# Nanobody variants against a TIGR02450 family Trp-rich protein

Target, a TIGR02450 family Trp-rich protein: MQSRAIRKLLHSKWTAQQVVDKQKHFIVTKLIEPECPDAPISEVEIEAVMTKRSRIISWRELDNPSHWKRGW

Starting nanobody, numbered sequentially along the chain: QWQLVESGGGLVQAGGSLRLSCTASGFTISTVVVGWYRQTAGNEREWVAFIDTDGDTDYADSVKGRFTISRDNAKNTVYLQMNSLKPEDTAVYYCAAVDLSDESPRDDDLYWGQGTPVTVSS

The two are predicted to dock like this:
Amino acid sequence: MQSRAIRKLLHSKWTAQQVVDKQKHFIVTKLIEPECPDAPISEVEIEAVMTKRSRIISWRELDNPSHWKRGW
Amino acid sequence: QWQLVESGGGLVQAGGSLRLSCTASGFTISTVVVGWYRQTAGNEREWVAFIDTDGDTDYADSVKGRFTISRDNAKNTVYLQMNSLKPEDTAVYYCAAVDLSDESPRDDDLYWGQGTPVTVSS
């Protein structure tokens, strides 16, 4: 069972606190489907808004305030 | 209401230069991240450069060393200085901005200008 809080991550906006490649502003663009459909979502796709470059991260990384701040 | 208007496109010989302008109305350009993008026929828009609110800049590898993005806050305008132009730089150039204060979900988080065509002849 997946938390409704995790599904609210879709389209959420985040600011990197440790900036790489000058990319500061990101959007969660996708919730990654687990291999087992009953398993909870553990990963999301996050995309730099300006360059459209994306990567997959554990959604728990978003809870680390040394790395991510909610909002832009 | 937010508007971005591009200008400065045209026809130029290879090796030449153009400066594109992107003028904002309805908001202060220094409060947003602004990017330049370009699109050729049959392709998706390609990111070219951006300038962040603190003045940090970055460039796509294909234009690094030839293009320079800058901002003039007094004119509420972002520029793209394009030097050493090549025929492969031929495209419609767009500026776009992101509203950092808007937390609402959106289909596209970039506000786009209308585009300005650039043709580089050999």

All structures and outcomes described here are computed, and none comes from an experiment.

## The CDR2 and CDR3 loops

Step 1 gives the binder tyrosine in place of Asp54, glutamate in place of Thr57 and proline in place of Arg106. Asp54 forms a salt bridge with target Lys24, the Thr57 backbone hydrogen-bonds to target Lys22, and Arg106 has no lasting partner. The variant ranks far worse than the start. It cannot be placed reliably on the target, and the three swaps cannot be judged separately.

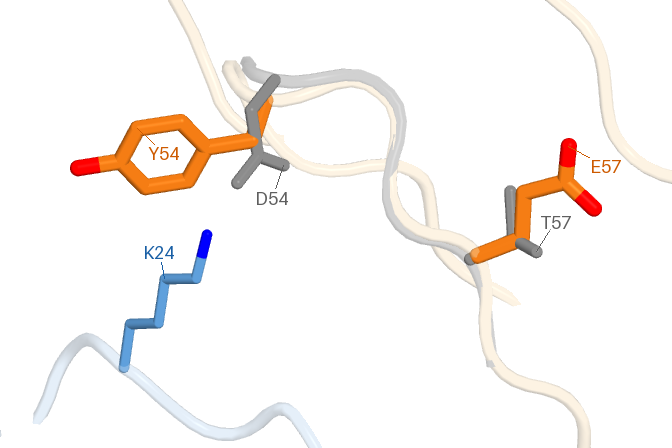
Tyrosine in place of Asp54 and glutamate in place of Thr57, overlaid on the earlier pose near target Lys24, with old side chains gray, new ones orange and target residues blue. Here and below, any dashes link polar atoms that lie close in one sampled model; a bond that most other predictions lack is treated as absent in the text.

Step 2 puts proline in place of binder Asp107, which makes no consistent contact with the target. This is predicted to be highly damaging relative to the start. No dependable binding arrangement emerges, perhaps because proline restricts the CDR3 backbone in a way this particular sequence cannot accommodate.

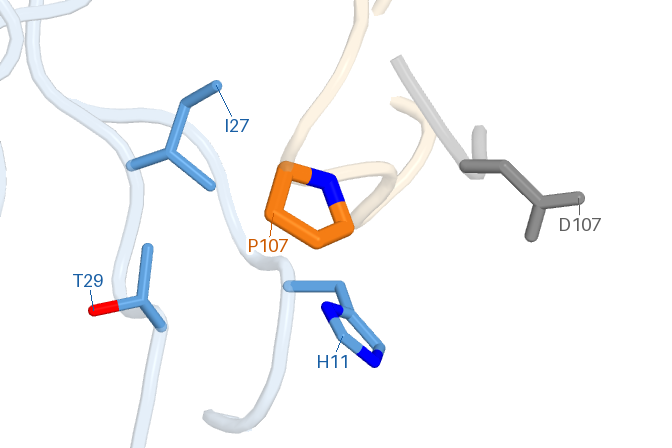
Proline in place of Asp107, overlaid on the earlier pose with target His11, Ile27 and Thr29.

## Around target Lys13 and Lys24

Step 3 tries asparagine in place of binder Asp109, which forms a salt bridge with target Lys13 and rests against target Ile27 and Trp72. The variant ranks better and becomes the best design so far. Asn109 keeps that packing and hydrogen-bonds to Lys13, which gains a salt bridge with binder Asp102 but also has positively charged binder Arg106 nearby. Binder Glu103 loses its hydrogen bond to the Trp72 backbone, and binder Asp108 its salt bridge with target Lys52. A neutral amide plausibly suits these nonpolar neighbors better than a charge does, while still engaging the lysine.

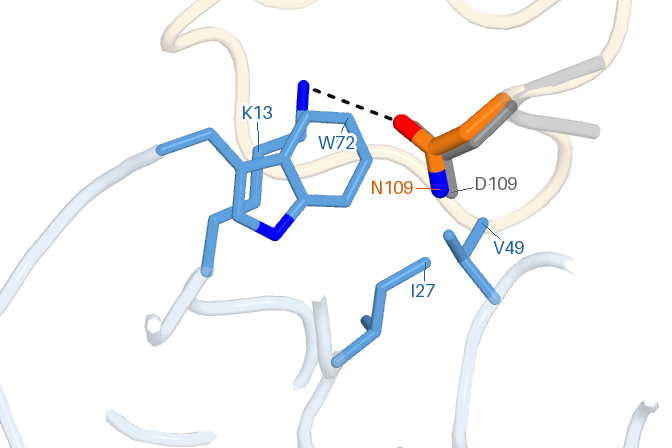
Asparagine in place of Asp109 among target Lys13, Ile27, Val49 and Trp72.

Step 4 has glutamate in place of binder Asp54, a salt-bridge partner of target Lys24. The result is expected to be a weaker binder than the best design so far. Glu54 finds no regular partner, binder Asp56 also loses its bridge to Lys24, and binder Val98 leaves target Val49, although binder Trp112 now meets target Lys52. Since the charge is unchanged, the extra length probably upsets the acidic cluster around Lys24.

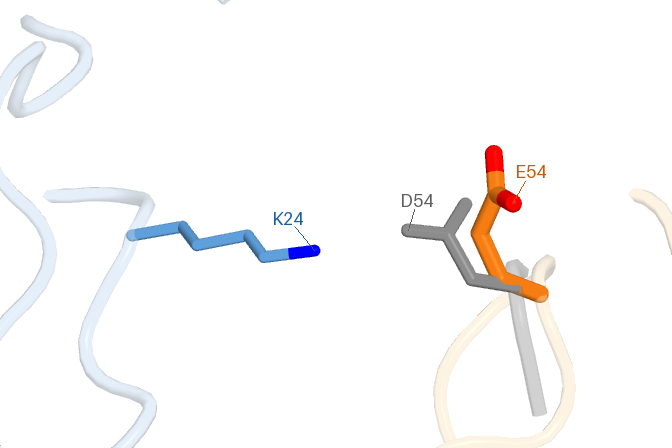
Glutamate in place of Asp54, shown with target Lys24.

Step 5 puts leucine in place of binder Asn109, which hydrogen-bonds to target Lys13 and lies against target Ile27 and Trp72. The variant is inferior by the score. Leucine keeps both packing partners and adds target Val49, but the hydrogen bond goes, as does the contact of binder Leu110 with target Met50. More nonpolar surface apparently does not make up for these losses.

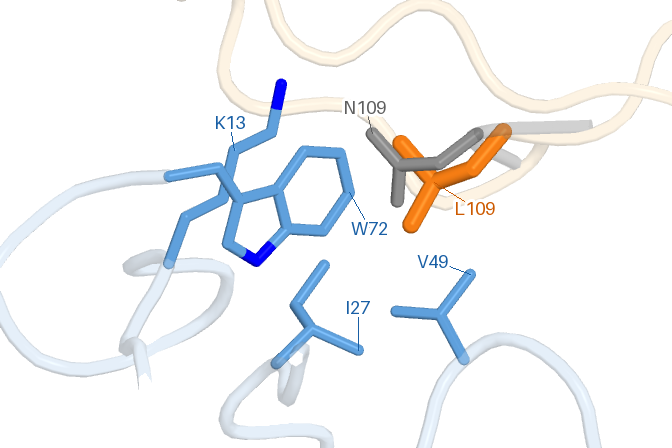
Leucine in place of Asn109, with target Lys13, Ile27, Val49 and Trp72.

Step 6 combines tyrosine in place of binder Asp58 with proline in place of both Asp107 and Asn109. Asp58 grazes target Asp21 and Lys22, Asp107 now rests on target His11, and Asn109 engages target Lys13, Ile27 and Trp72. Together the swaps rank far worse. Tyr58 leans on Lys22, Pro107 only brushes Ile27, and Pro109 meets target Val49 and Trp72 without bonding to Lys13. CDR2 also loses links to target Lys22, Lys24 and Thr51, so the cost may lie in either loop.

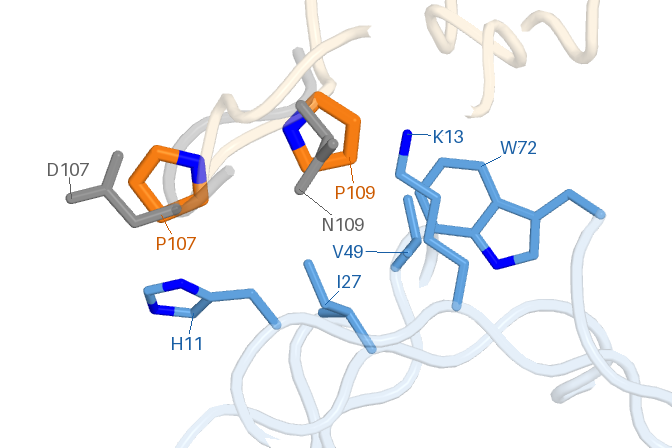
Prolines in place of Asn109 and Asp107, with target His11, Lys13, Ile27, Val49 and Trp72.

Step 7 tries glycine in place of binder Asn109, the partner of target Lys13, Ile27 and Trp72. A much weaker binder is expected. The complex has no trustworthy modelled arrangement. Glycine offers no side chain for bonding or packing and may also loosen the loop, so Asn109 stays.

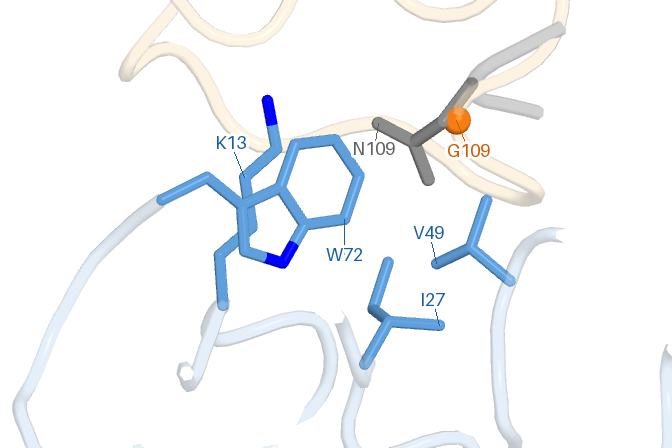
Glycine in place of Asn109, shown with target Lys13, Ile27, Val49 and Trp72.

## Around target Met50 and His11

Step 8 puts glutamine in place of binder Phe50, a CDR2 residue whose ring lies against target Lys22, Met50 and Thr51. The swap is predicted to be damaging. Gln50 retains only Met50, and binder Asp54 and Asp56 both lose their salt bridges with target Lys24. The broad ring likely covers this patch and positions CDR2 in a way a flexible polar chain cannot.

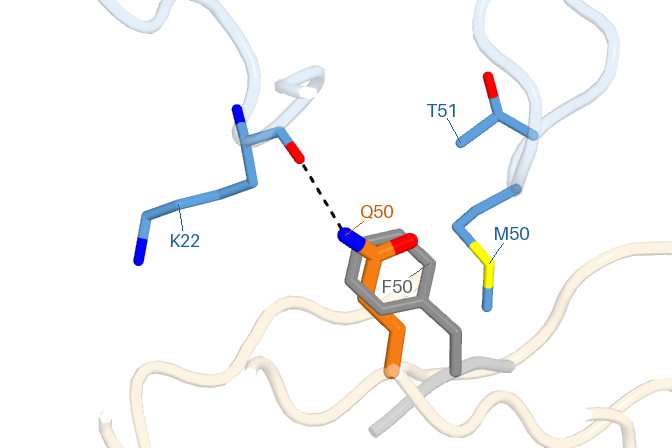
Glutamine in place of Phe50, with target Lys22, Met50 and Thr51.

Step 9 gives the binder isoleucine in place of Val34, proline in place of Asp107 and threonine in place of Asn109. Val34, in CDR1, skims target Met50, Asp107 contacts target His11, and Asn109 meets target Lys13, Ile27 and Trp72. By the score, the combination is far inferior. Its placement is too uncertain to read contacts from. Losing the Asn109 amide may contribute, but no swap is isolated.

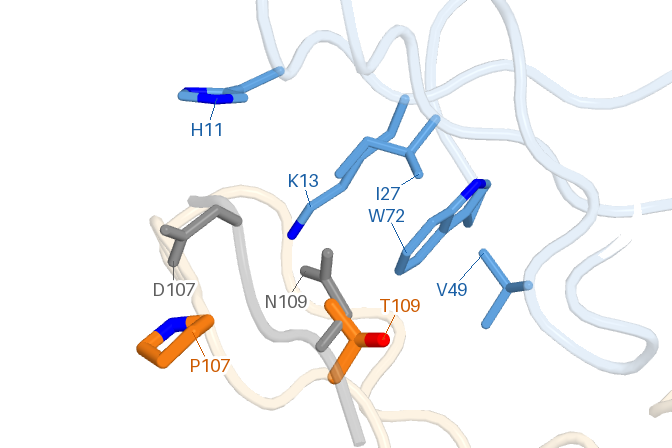
Threonine in place of Asn109 and proline in place of Asp107, with target His11, Lys13, Ile27, Val49 and Trp72.

Step 10 has valine in place of binder Leu110, a CDR3 residue resting on target Met50. It ranks far worse than the best design so far. No reliable complex is predicted. Valine is shorter and branches next to the backbone, so it may fall short of the target or distort the base of the loop.

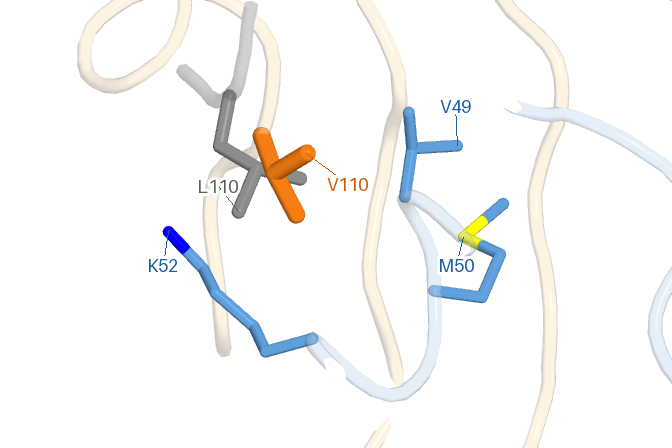
Valine in place of Leu110, with target Val49, Met50 and Lys52.

Step 11 tries serine in place of binder Pro105, which sits against target His11. The swap is predicted to be severely damaging. The binder's position on the target becomes uncertain, suggesting that the proline ring helps shape CDR3 as well as offering a surface to the histidine.

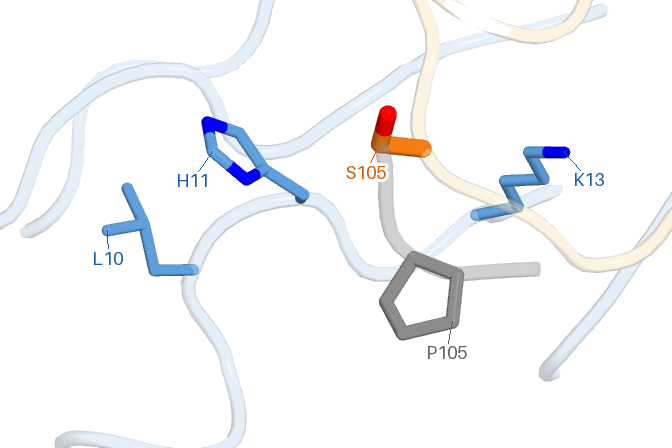
Serine in place of Pro105, overlaid on the earlier pose with target Leu10, His11 and Lys13.

Step 12 puts lysine in place of binder Asp107, another neighbor of target His11. This variant ranks worse, leaving Asn109 as the only swap carried so far. Lys107 makes no persistent contact, binder Asn109 leaves target Ile27, and binder Asp56 loses its bridge to target Lys24. An added positive charge may be a poor match for this lysine-rich face.

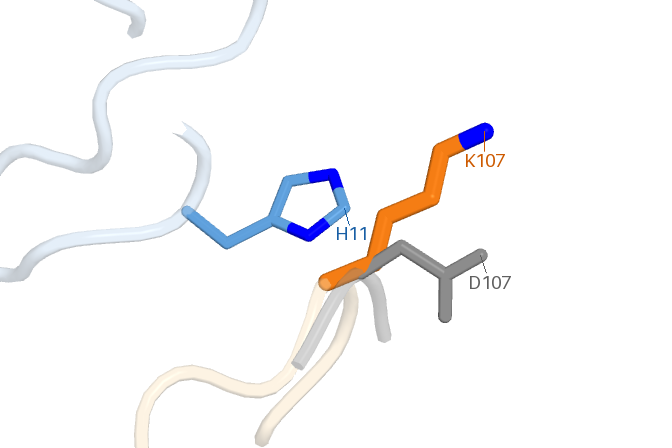
Lysine in place of Asp107, shown with target His11.

## CDR2 beside target Lys22 and Lys24

Step 13 gives the binder glutamate in place of Asp52, alanine in place of Asp58 and proline in place of Asp107. Asp52 forms a salt bridge with target Lys24, Asp58 grazes target Asp21 and Lys22, and Asp107 rests on target His11. The combination is predicted to be advantageous, and all three swaps enter the best design so far.

Glu52 lies along Lys24 and hydrogen-bonds to target His25, Ala58 settles against Lys22, and Pro107 keeps the His11 contact, while binder Asn109 leaves target Ile27. Longer reach at 52 or less negative charge near Asp21 could help, but neither is tested alone. Proline at 107, very damaging by itself in the starting design, seems to depend on the surrounding sequence.

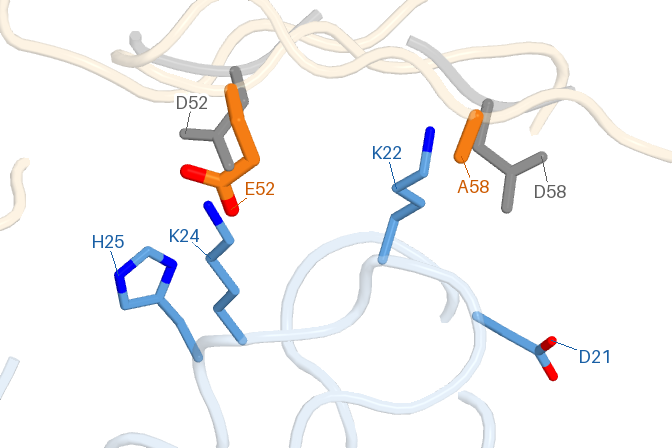
Glutamate in place of Asp52 and alanine in place of Asp58, with target Asp21, Lys22, Lys24 and His25.

Step 14 tries asparagine in place of binder Asp56, which now lies against target Lys22. The variant is expected to be a weaker binder. Asn56 holds no stable contact, and binder Asp54 loses its salt bridge with target Lys24. The two side chains are similar in size, so negative charge probably matters here, unlike at position 109.

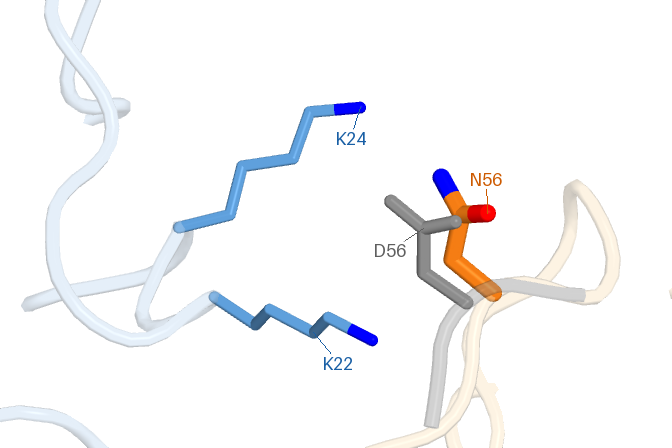
Asparagine in place of Asp56, with target Lys22 and Lys24.

Step 15 gives the binder glutamate in place of Phe50, aspartate in place of Thr57 and methionine in place of Leu100. Phe50 covers target Lys22, Met50 and Thr51, Thr57 just reaches Lys22, and Leu100, in CDR3, rests on target His25 and Trp72. The set ranks far worse. It yields no credible placement on the target. Loss of the ring is a plausible cause, given step 8, though the other swaps may contribute.

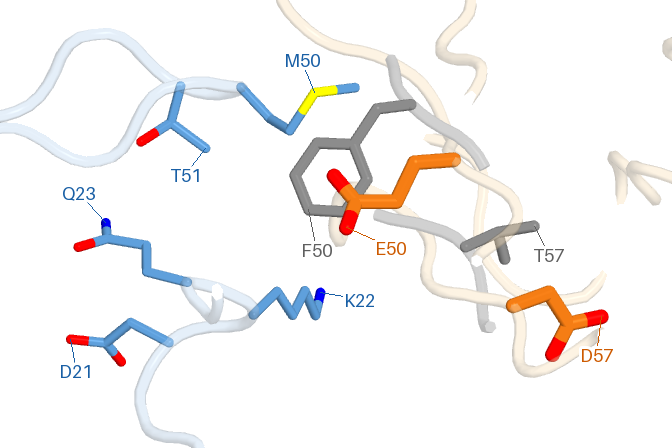
Glutamate in place of Phe50 and aspartate in place of Thr57, with target Asp21, Lys22, Gln23, Met50 and Thr51.

Step 16 gives the binder lysine in place of Glu52, tyrosine in place of Arg106 and arginine in place of Pro107. Glu52 engages target Lys24 and His25, Arg106 brushes target His11 and Ile27, and Pro107 sits on His11. The result is far inferior by the score. The binder shifts, leaving Lys52 without a partner, Tyr106 against His11 and Arg107 skimming target Lys13. Binder Asp54 loses its bridge to Lys24, binder Asp102 its backbone bond to Lys13, and binder Val98 its contact with target Trp72. Repulsion from the target's lysines is possible, but no single swap can be blamed.

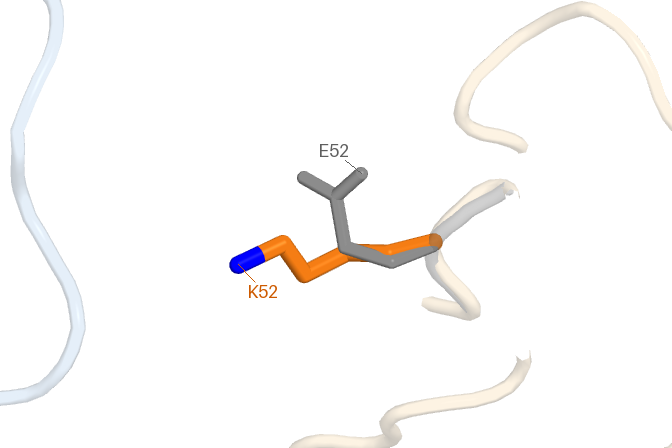
Lysine in place of Glu52, with the old binder overlaid on the new pose and no target residue near enough to draw.

## CDR1 beside target Met50

Step 17 puts glutamine in place of binder Val33, which touches target Met50. The swap is predicted to be tolerated, ranking about level, and is not kept. Gln33 still meets Met50. Binder Tyr37 gains contact with target Lys52, binder Asn109 regains target Ile27, and binder Glu52 trades its bond to target His25 for a salt bridge with target Lys24. Meanwhile binder Asp54 loses its bridge to Lys24 and binder Leu110 leaves Met50, so gains and losses may cancel.

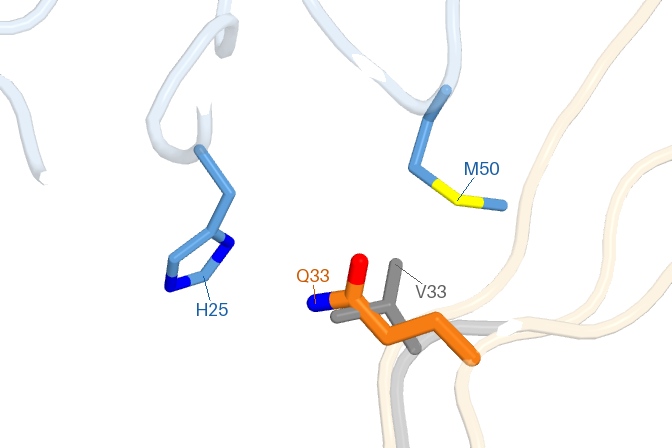
Glutamine in place of Val33, with target His25 and Met50.

Step 18 puts leucine in place of binder Val33, again beside target Met50. The variant ranks about the same, and valine stays. Leu33 reaches target His25 as well as Met50, and binder Asn109 regains target Ile27. However, binder Glu52 loses its bond to His25 and binder Leu110 leaves Met50, so the added bulk seems merely to redistribute contacts.

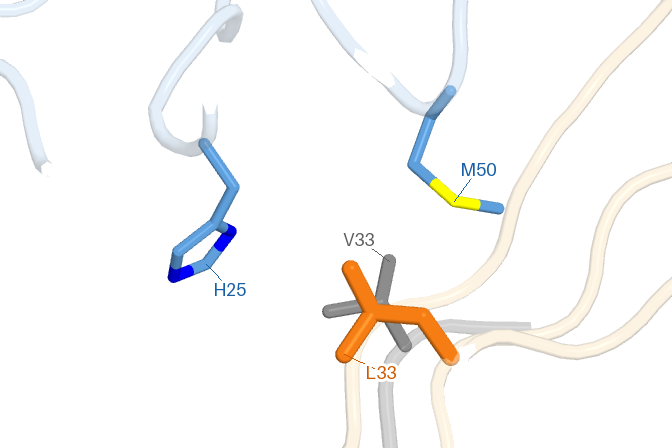
Leucine in place of Val33, with target His25 and Met50.

Step 19 puts asparagine in place of binder Val33, the same neighbor of target Met50. This variant is superior by the score and is kept. Asn33 rests against Met50, and the gains and losses elsewhere match those seen with glutamine. The contacts therefore do not explain why the shorter amide ranks better.

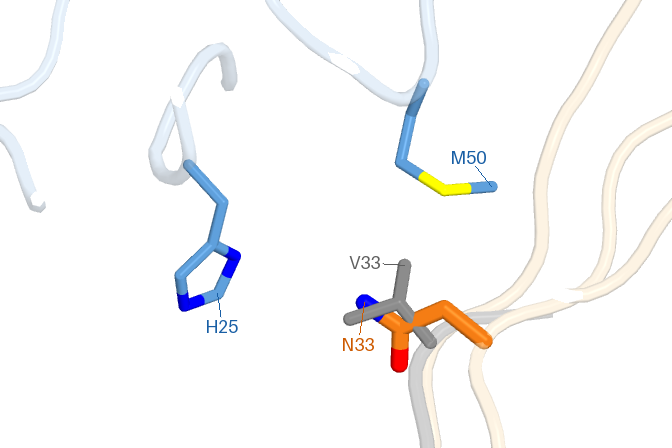
Asparagine in place of Val33, with target His25 and Met50.

## The interface as a whole

The best design overall: QWQLVESGGGLVQAGGSLRLSCTASGFTISTVNVGWYRQTAGNEREWVAFIETDGDTAYADSVKGRFTISRDNAKNTVYLQMNSLKPEDTAVYYCAAVDLSDESPRPDNLYWGQGTPVTVSS

It ranks far better than the start and carries asparagine in place of Val33, glutamate in place of Asp52, alanine in place of Asp58, proline in place of Asp107 and asparagine in place of Asp109. Its interface is predicted with confidence.

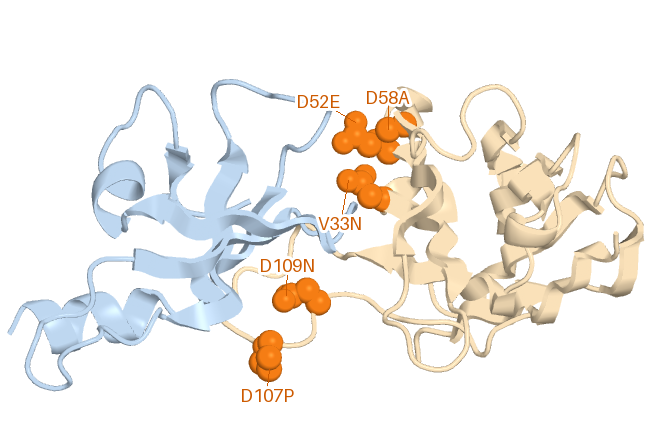
The whole final complex, with the target pale blue, the binder pale orange and the side chains that differ from the start as orange spheres.

The predictions favor aromatic and aliphatic cover over target Met50, Thr51 and Trp72. Binder Phe50 and framework residues Tyr37 and Trp47 gather around Met50 and Thr51, with Tyr37 also hydrogen-bonding to the Met50 backbone, while binder Val98 and Leu100 lie against Trp72. Binder position 110, which ends up against target Val49 and Lys52, strongly prefers leucine to valine. At binder position 33, asparagine ranks above valine, leucine and glutamine.

Facing target Lys22 and Lys24, they favor an acidic CDR2 with side chains of suitable length. Aspartate ranks above glutamate at binder position 54 and above asparagine at 56. In the final model, binder Glu52 pairs with Lys24 and Asp56 with Lys22, which also meets the binder's Thr57 backbone and Ala58. Binder Glu52, Ala58 and Pro107 are supported only as a group.

In CDR3, they favor binder Pro105 against target His11, and binder Asp102 and the Ser104 backbone bonding to target Lys13. Binder position 109 does best with a neutral amide that bonds to Lys13 while lying against target Ile27 and Trp72. The predictions argue against leucine or glycine there, against giving up the rings of binder Phe50 or Pro105, and, more tentatively, against adding positive charge opposite this lysine-rich surface.